Nanobody design against a GNAT family N-acetyltransferase

Target, a GNAT family N-acetyltransferase from Actinomycetes (possibly one domain of it): MDSTAATVTDNPDKRRFELTADGRLAGFAEYRLDADTITFIHTEVDQAFSGRGLGSVLARGALDDARRRGLRVVTECPFIRGWIAKHPDYSDLVSGSAPEPAAGSADSADPDPASGR

Starting binder, a 117-residue nanobody: QVQLAESGGGLVQPGGSLRLSCSASGGISSINYMGWYRQAPGKQRELVASITMRGKPYTNYADSVKGRFTISRDNVEKRVYLEMNNLKPEDTAVYYCNAEVSFIEYWGQGTQVTVSS

This is the structural model for those sequences.
């Protein structure tokens, strides 16, 4: 995975985190934000970028940002839910747990969401 | 070759109403969202309202228009509407339709809305 070519940023106008790869939009994770809770609704990676582990980059970037902001996480999105299940160092976010457990190691075999949820 | 066609702008007195419409046409595979931005002279373009075009609709509004403006969609016709009520002089701007189709952002030509006594 070429993580140096990919970045994840928040776009509050569109209520989503955006994955940029190769200078263009490659994917996004849509959310609803209510007080101290972020709910992930739908995740999509452009088919042109699928199979490169970029969905995992997107999930990690979004969840790291939620942790920095002290947000609790609710997952309506199957991709983000499945990703958290495979990365238990992020499970503390889901039940309104306190922020900032020690960082865990990332799994290098993360799946991609195909061109949609 | 996505094309966005806007209509409904014009001159209106304070307290009046306008309805903007925007339709997307061309080789449309999927639309992620549609919405409206506006730009007054000398100001940055700002979000007015947006709506997701897939699945359940999720809307976002600028604080300055909440309770006065309503965005709605027609997914079959690839169209969005902006009902603007209780218009104020500060709503004067060029209003741009915005859409994201297949991870590419498109903009309309803009329609002038002028609120003046």
């Amino acid at each position: 995975m070429d993580s140096t070519a990919a970045t994840v940023t928040d776009n509050p106008d569109k209520r989503r985190f955006e994955l940029t790869a190769d200078g263009r939009l490659a994917g996004f994770a849509e959310y609803r934000l209510d007080a101290d809770t972020i709910t992930f609704i739908h995740t999509e990676v452009d088919q042109a970028f699928s199979g490169r582990g970029l969905g995992s980059v997107l999930a990690r970037g979004a969840l790291d940002d939620a942790r920095r902001r002290g947000l609790r996480v609710v997952t309506e999105c199957p991709f983000i839910r499945g990703w958290i299940a495979k990365h238990p160092d992020y499970s503390d976010l889901v039940s309104g747990s306190a922020p900032e457990p020690a960082a865990g190691s990332a799994d290098s075999a993360d799946p991609d969401p195909a061109s949609g949820r | 070759q996505v094309q966005l066609a806007e209509s409904g702008g014009g001159l209106v007195q304070p307290g009046g109403s306008l309805r903007l419409s925007c339709s997307a046409s061309g080789g449309i595979s999927s639309i992620n969202y549609m919405g409206w931005y506006r730009q007054a002279p000398g100001k940055q373009r700002e979000l007015v309202a947006s709506i997701t075009m897939r699945g359940k609709p999720y809307t976002n509004y600028a604080d300055s228009v909440k309770g006065r403006f309503t965005i709605s969609r027609d997914n079959v016709e690839k169209r969005v509407y902006l009902e603007m009520n209780n218009l104020k002089p500060e709503d004067t701007a060029v209003y741009y339709c915005n859409a994201e189709v297949s991870f590419i952002e498109y903009w309309g030509q803009g329609t002038q809305v002028t609120v003046s006594s």

Numbering is sequential along each chain, not by an antibody scheme. The site spans strand residues of the target (Arg15, Arg16, Leu25 to Phe28, Glu30, Arg32, Ile41, His42, Glu44 and Val45) and loop residues (Pro12 to Lys14, Asp46 and Glu76). It offers a positive patch at Lys14 and Arg16, and a largely nonpolar stretch from Leu25 to Phe28 with the acidic Glu44 and Asp46 nearby.

All structures and binding outcomes here are predicted by computation, and none is measured. Each candidate is made from the current lead and compared with it, beginning with the starting binder.

Candidate 1. R54A, in CDR2, is predicted to leave binding about unchanged. The binder's Arg54 forms salt bridges with target Glu30 and Glu44 and rests against His42, whereas alanine makes no lasting contact. The charge pairs apparently add little, perhaps because water competes for them. The lead keeps Arg54.

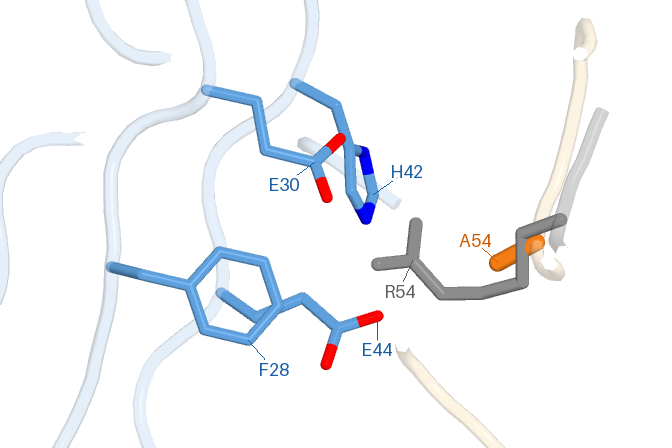
R54A beside target Phe28, Glu30, His42 and Glu44, with the old side chain gray, the new one orange and target residues blue. Throughout, dashed lines are the polar contacts of just the one model drawn; the text follows the consensus of the predictions, so the two can differ.

Candidate 2. With Y33A, in CDR1, the binder is predicted to bind more weakly. Its Tyr33 lies against target Lys14 and hydrogen-bonds to it, and the alanine variant cannot be placed reliably on the target. A methyl group may be too little to cover the lysine's long carbon chain. The mutation is dropped.

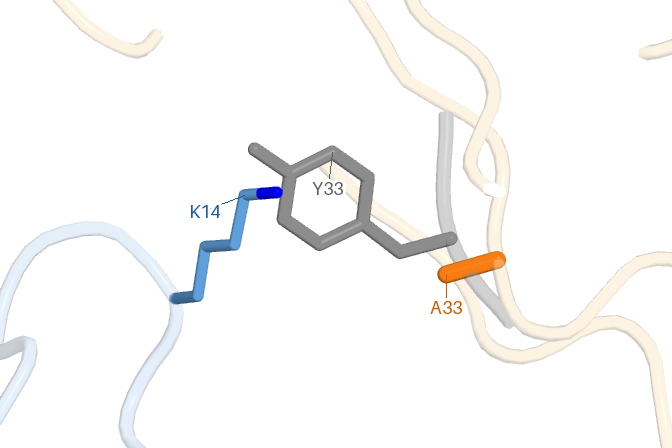
Y33A near target Lys14.

Candidate 3. F103L, in CDR3, is predicted to be harmful. The binder's Phe103 lies across target Leu25, Ala26, Gly27 and Phe28 and reaches Glu44 and Asp46. With leucine, no dependable binding mode emerges. Both side chains are hydrophobic, so this surface probably favors the breadth of a flat ring. Phe103 stays.

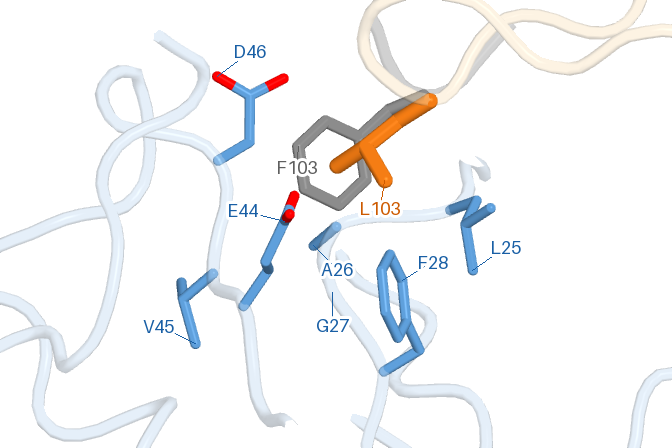
F103L among target Leu25 to Phe28 and Glu44 to Asp46.

Candidate 4. Weaker binding is predicted for R54Y. Tyrosine cannot form the binder arginine's salt bridges to target Glu30 and Glu44, and the modelled complex becomes uncertain. Alanine gives up the same bridges at no cost, so the likelier trouble is fitting a rigid ring here. The lead is unchanged.

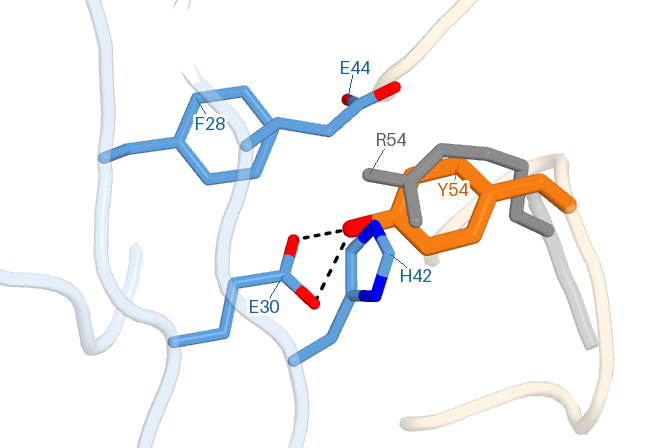
R54Y beside target Phe28, Glu30, His42 and Glu44.

Candidate 5. The F103Y variant is predicted to bind more tightly. The binder's ring still covers target Leu25, Ala26, Phe28, Glu44 and Asp46, though no longer Gly27, and it gains a hydrogen bond to Glu44. A hydroxyl plausibly suits the acidic rim of this nonpolar patch. This becomes the current lead.

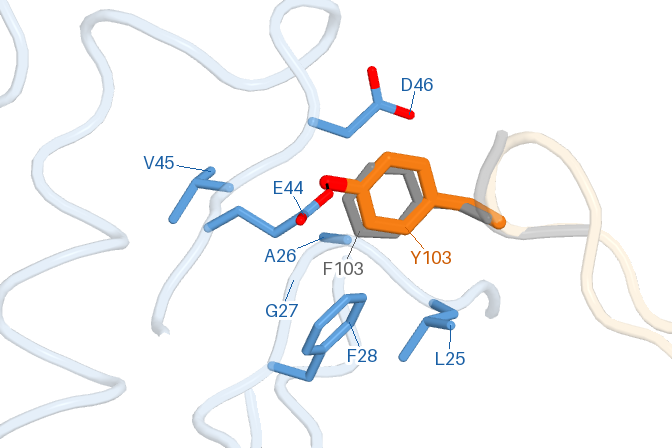
F103Y among target Leu25 to Phe28 and Glu44 to Asp46.

Candidate 6. E100L, in CDR3, is predicted to be very harmful. The binder's Glu100 forms salt bridges with both Lys14 and Arg16 of the target, and the leucine variant has no convincing placement. A hydrocarbon side chain would leave these positive groups without their shared partner. Glu100 is retained.

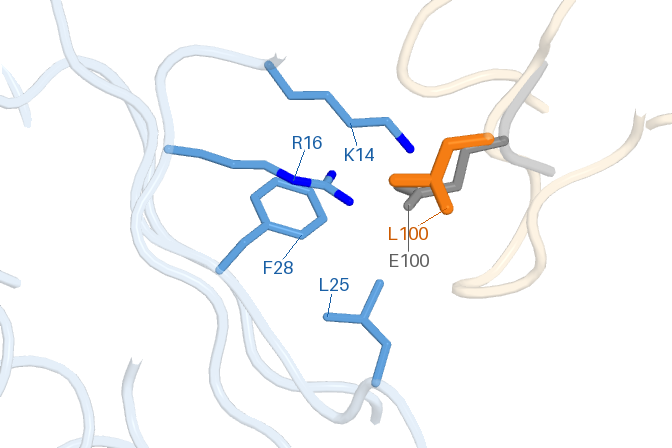
E100L laid onto the earlier design's pose, with target Lys14, Arg16, Leu25 and Phe28.

Candidate 7. Together, S50H in CDR2 and E100N are predicted to make the binder bind much more weakly. In the current lead, Ser50 hydrogen-bonds to the backbone of target Asp13, while Glu100 pairs with Lys14 and Arg16. The variant yields no trustworthy complex. Histidine may crowd the loop and asparagine lacks the charge, but their effects cannot be separated. Neither is kept.

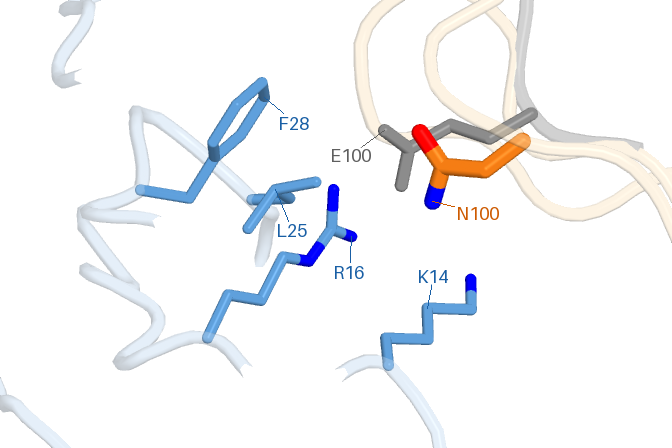
E100N laid onto the earlier design's pose, with target Lys14, Arg16, Leu25 and Phe28.

Candidate 8. For Y103D, the prediction is much weaker binding. The binder's Tyr103 covers the patch around target Leu25 and Phe28 and hydrogen-bonds to Glu44, but with aspartate the binder's position is unresolved. Losing the ring and bringing negative charge toward Glu44 and Asp46 probably both hurt. Tyr103 remains.

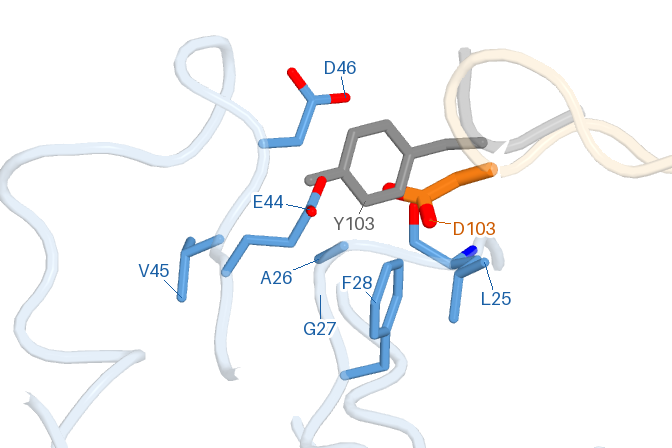
Y103D laid onto the earlier design's pose, with target Leu25 to Phe28 and Glu44 to Asp46.

Candidate 9. With Y33P, the binder is predicted to bind much more tightly. Proline sits against target Lys14, as tyrosine does in the preceding lead. Next door, binder Asn32 leaves target Phe28 and hydrogen-bonds to Glu30, while binder Arg54 gains packing on His42. These shifts do not fully explain so large a gain. Unlike alanine, proline may both cover the lysine and hold CDR1 in a useful shape. Pro33 joins Tyr103 in the new lead.

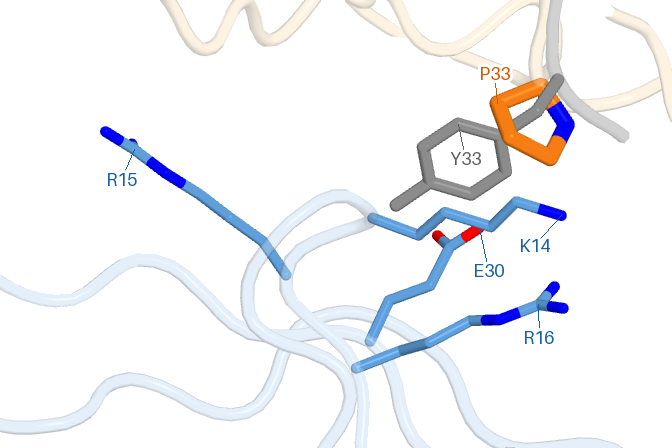
Y33P near target Lys14, Arg15, Arg16 and Glu30.

Candidate 10. Y103L is predicted to be strongly harmful. The binder's Tyr103 now rests on target Leu25, Phe28, Glu44 and Asp46, with hydrogen bonds to Glu44 and the Asp46 backbone. Leucine has neither ring nor hydroxyl, and again gives no reliable complex. Even with Pro33 present, an aliphatic side chain seems a poor substitute. It is set aside.

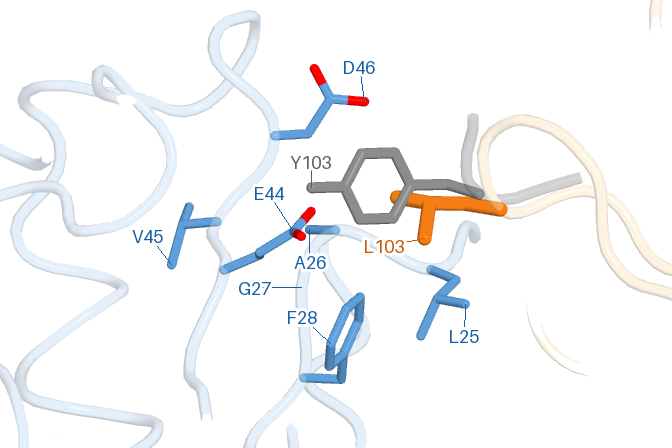
Y103L among target Leu25 to Phe28 and Glu44 to Asp46.

Candidate 11. The variant carrying N32R and Y103W is predicted to bind far more weakly. The changes replace binder Asn32, which hydrogen-bonds to target Glu30, and Tyr103, which bonds to Glu44 and the Asp46 backbone. No clear binding mode remains. Arginine could in principle pair with Glu30, and tryptophan is still aromatic, but either may be too large for its place. Both are dropped.

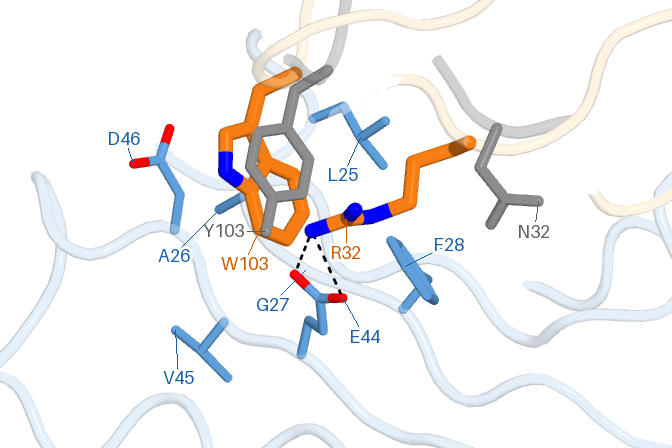
Y103W and N32R, with target Leu25 to Phe28 and Glu44 to Asp46.

Candidate 12. The pairing of E100D and Y103F is predicted to be helpful. The binder's shorter Asp100 keeps the salt bridges to target Lys14 and Arg16, and binder Asn98 gains a hydrogen bond to Lys14. Phe103 gives up the tyrosine's hydrogen bonds but regains Ala26 and Gly27. The shorter acid may seat CDR3 more snugly, although neither mutation is tested alone in this background. Both pass into the current lead, alongside Pro33.

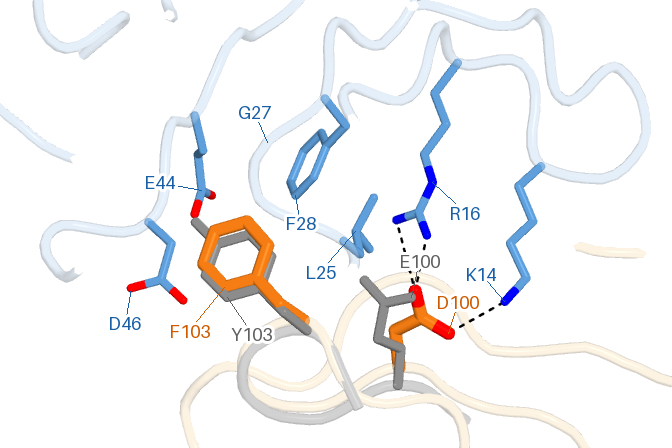
Y103F and E100D, with target Lys14, Arg16, Leu25, Gly27, Phe28, Glu44 and Asp46.

Candidate 13. With T52S and R54N, both in CDR2, the binder is predicted to bind more weakly. Its Thr52 only grazes target Glu30, while Arg54 now lies against His42 and hydrogen-bonds to it. Neither replacement holds a stable contact. Arginine's reach may matter more here than in the starting binder, but the loss could equally involve Thr52. The lead stands.

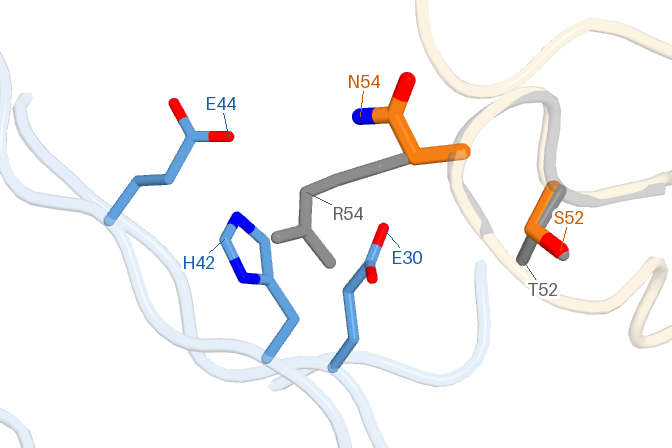
R54N and T52S, with target Glu30, His42 and Glu44.

Candidate 14. A large drop in binding is predicted for R54L with Y58A. The binder's Leu54 loses target His42 and merely brushes Glu44. Ala58, also in CDR2, loses the tyrosine's hydrogen bond to target Arg32 and its packing on Arg32 and Ile41. Elsewhere, binder Tyr37 and Ser50 lose their hydrogen bonds to Asp13, and Phe103 leaves Glu44. The pair seems to loosen the wider interface, and neither mutation is kept.

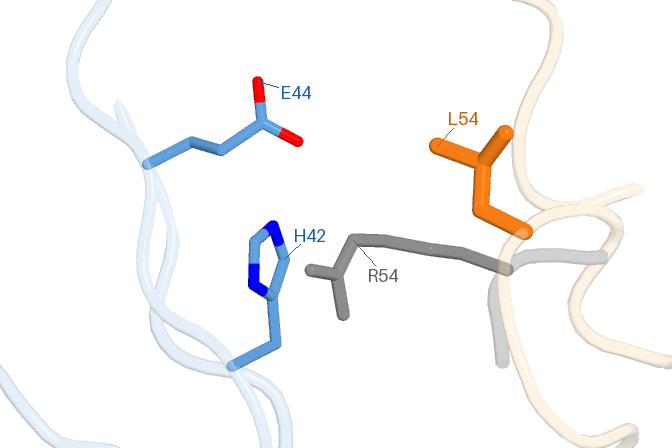
R54L near target His42 and Glu44.

Candidate 15. Combining Y58W with F103L is predicted to be very harmful. The binder's Trp58 still touches target Arg32 but loses the hydrogen bond and Ile41, while Leu103 misses Gly27 and Glu44. A salt bridge gained between binder Arg54 and target Glu44 does not compensate. Leucine's earlier showings at 103 make it a suspect, leaving tryptophan's share unknown. The lead is unchanged.

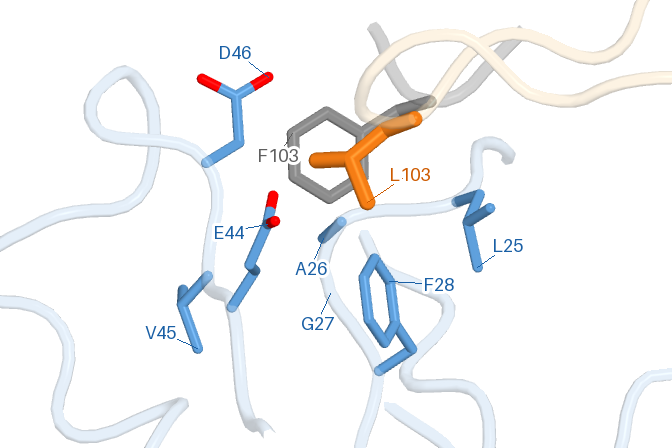
F103L among target Leu25 to Phe28 and Glu44 to Asp46.

Candidate 16. The S50G variant is predicted to bind much more weakly. The binder's Ser50 hydrogen-bonds to the backbone of target Asp13, and with glycine the binder cannot be positioned with any certainty. A small hydroxyl seems well suited to holding this loop, though glycine could also make the binder's own strand too flexible. Ser50 stays.

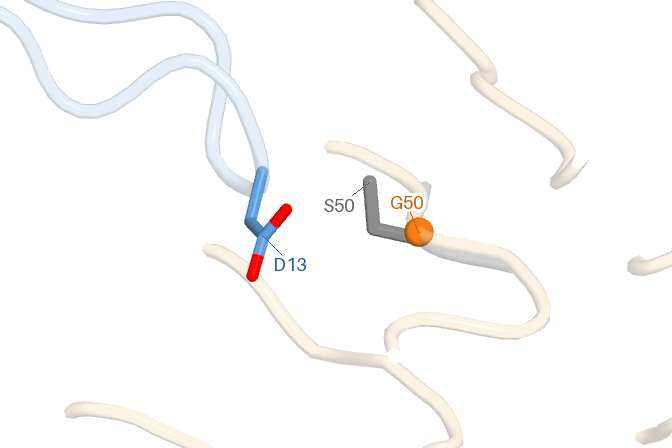
S50G laid onto the earlier design's pose, with target Asp13.

Candidate 17. F103T is predicted to do considerable harm. The binder's threonine touches target Leu25 and Phe28 and hydrogen-bonds to Asp46, but loses Ala26, Gly27 and Glu44. Binder Asp100 gains packing on Lys14, while Tyr37 loses its bond to Asp13 and Tyr58 slips off Ile41. A new polar contact apparently cannot replace the ring's coverage. The lead keeps Phe103.

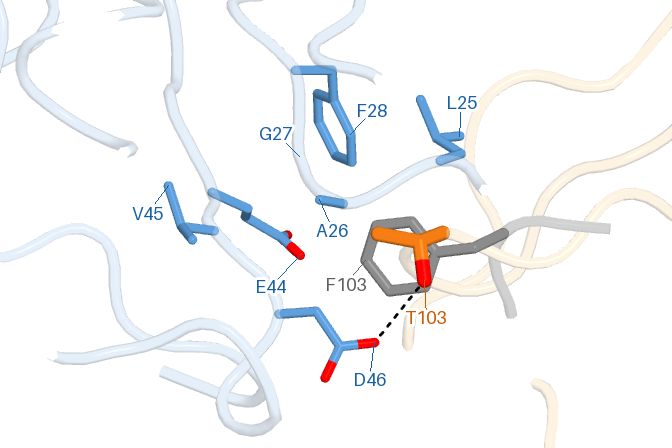
F103T among target Leu25 to Phe28 and Glu44 to Asp46.

Candidate 18. With D100F, the binder is predicted to bind far more weakly. Phenylalanine cannot reproduce the salt bridges from binder Asp100 to target Lys14 and Arg16, and no credible complex results. Aromatic rings can interact with cations, but the variants at this position point to a need for negative charge. Asp100 is retained.

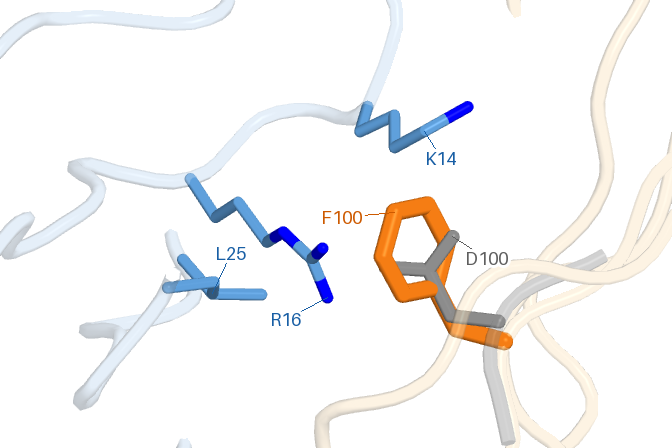
D100F laid onto the earlier design's pose, with target Lys14, Arg16 and Leu25.

Candidate 19. S50H with Y58F is predicted to be strongly harmful. The binder's His50 loses the bond to the target's Asp13 backbone and only skims Lys14. Phe58 keeps Ile41 but loses Arg32, and a new contact from binder Phe103 to target Val45 does not make up the difference. Each mutation removes a bonding hydroxyl, so either or both may be responsible. Neither is carried forward.

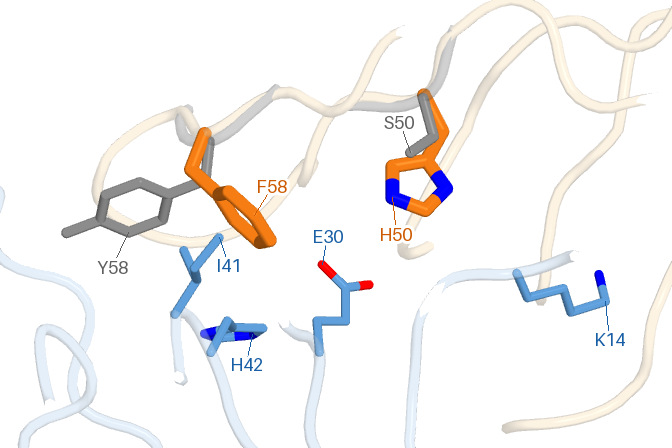
Y58F and S50H, with the old binder laid onto the new pose and target Lys14, Glu30, Ile41 and His42 drawn.

The best design overall is candidate 12, which is predicted to bind much more tightly than the starting binder, with a confidently modelled interface. It differs from the start only by Y33P and E100D, since position 103 has returned to phenylalanine.

Final binder: QVQLAESGGGLVQPGGSLRLSCSASGGISSINPMGWYRQAPGKQRELVASITMRGKPYTNYADSVKGRFTISRDNVEKRVYLEMNNLKPEDTAVYYCNADVSFIEYWGQGTQVTVSS

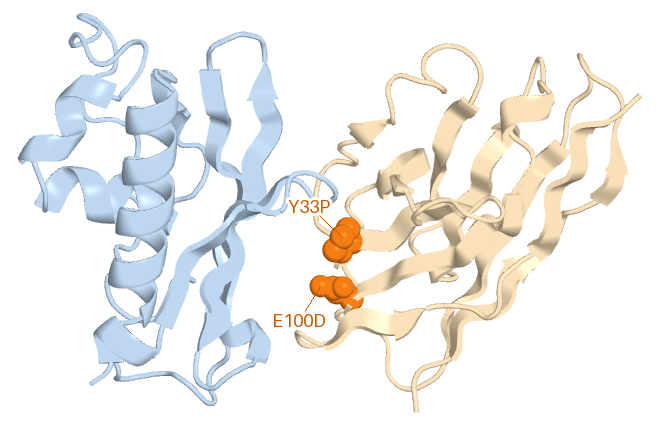
The whole final complex, with the target pale blue, the binder pale orange and side chains that differ from the start as orange spheres.

The predictions favor a binder that surrounds target Lys14. Binder position 100 needs an acid, aspartate or glutamate, to pair with Lys14 and Arg16. Proline is the best residue tried at 33, where it rests on the same lysine, and binder Asn98 and Glu105 add polar contacts to it. At 103, the predictions favor phenylalanine or tyrosine lying over target Leu25 and Phe28 and reaching Glu44 and Asp46.

The target's Pro12 to Arg15 segment is held by binder Ser50, whose replacement by glycine is predicted to be costly, and by the untested framework residues Tyr37, Leu47 and Asn60. Binder Tyr58, against target Arg32 and Ile41, and Asn32, against Glu30, seem worth keeping, though both are changed only in pairs. Position 54 tolerates alanine in the starting binder, so its salt bridges there appear dispensable.

The predictions argue against uncharged residues at 100, non-aromatic ones at 103, alanine at 33, glycine at 50 and tyrosine at 54. Histidine at 50 and tryptophan at 58 or 103 also appear only in candidates predicted to bind more weakly, though never as the sole mutation.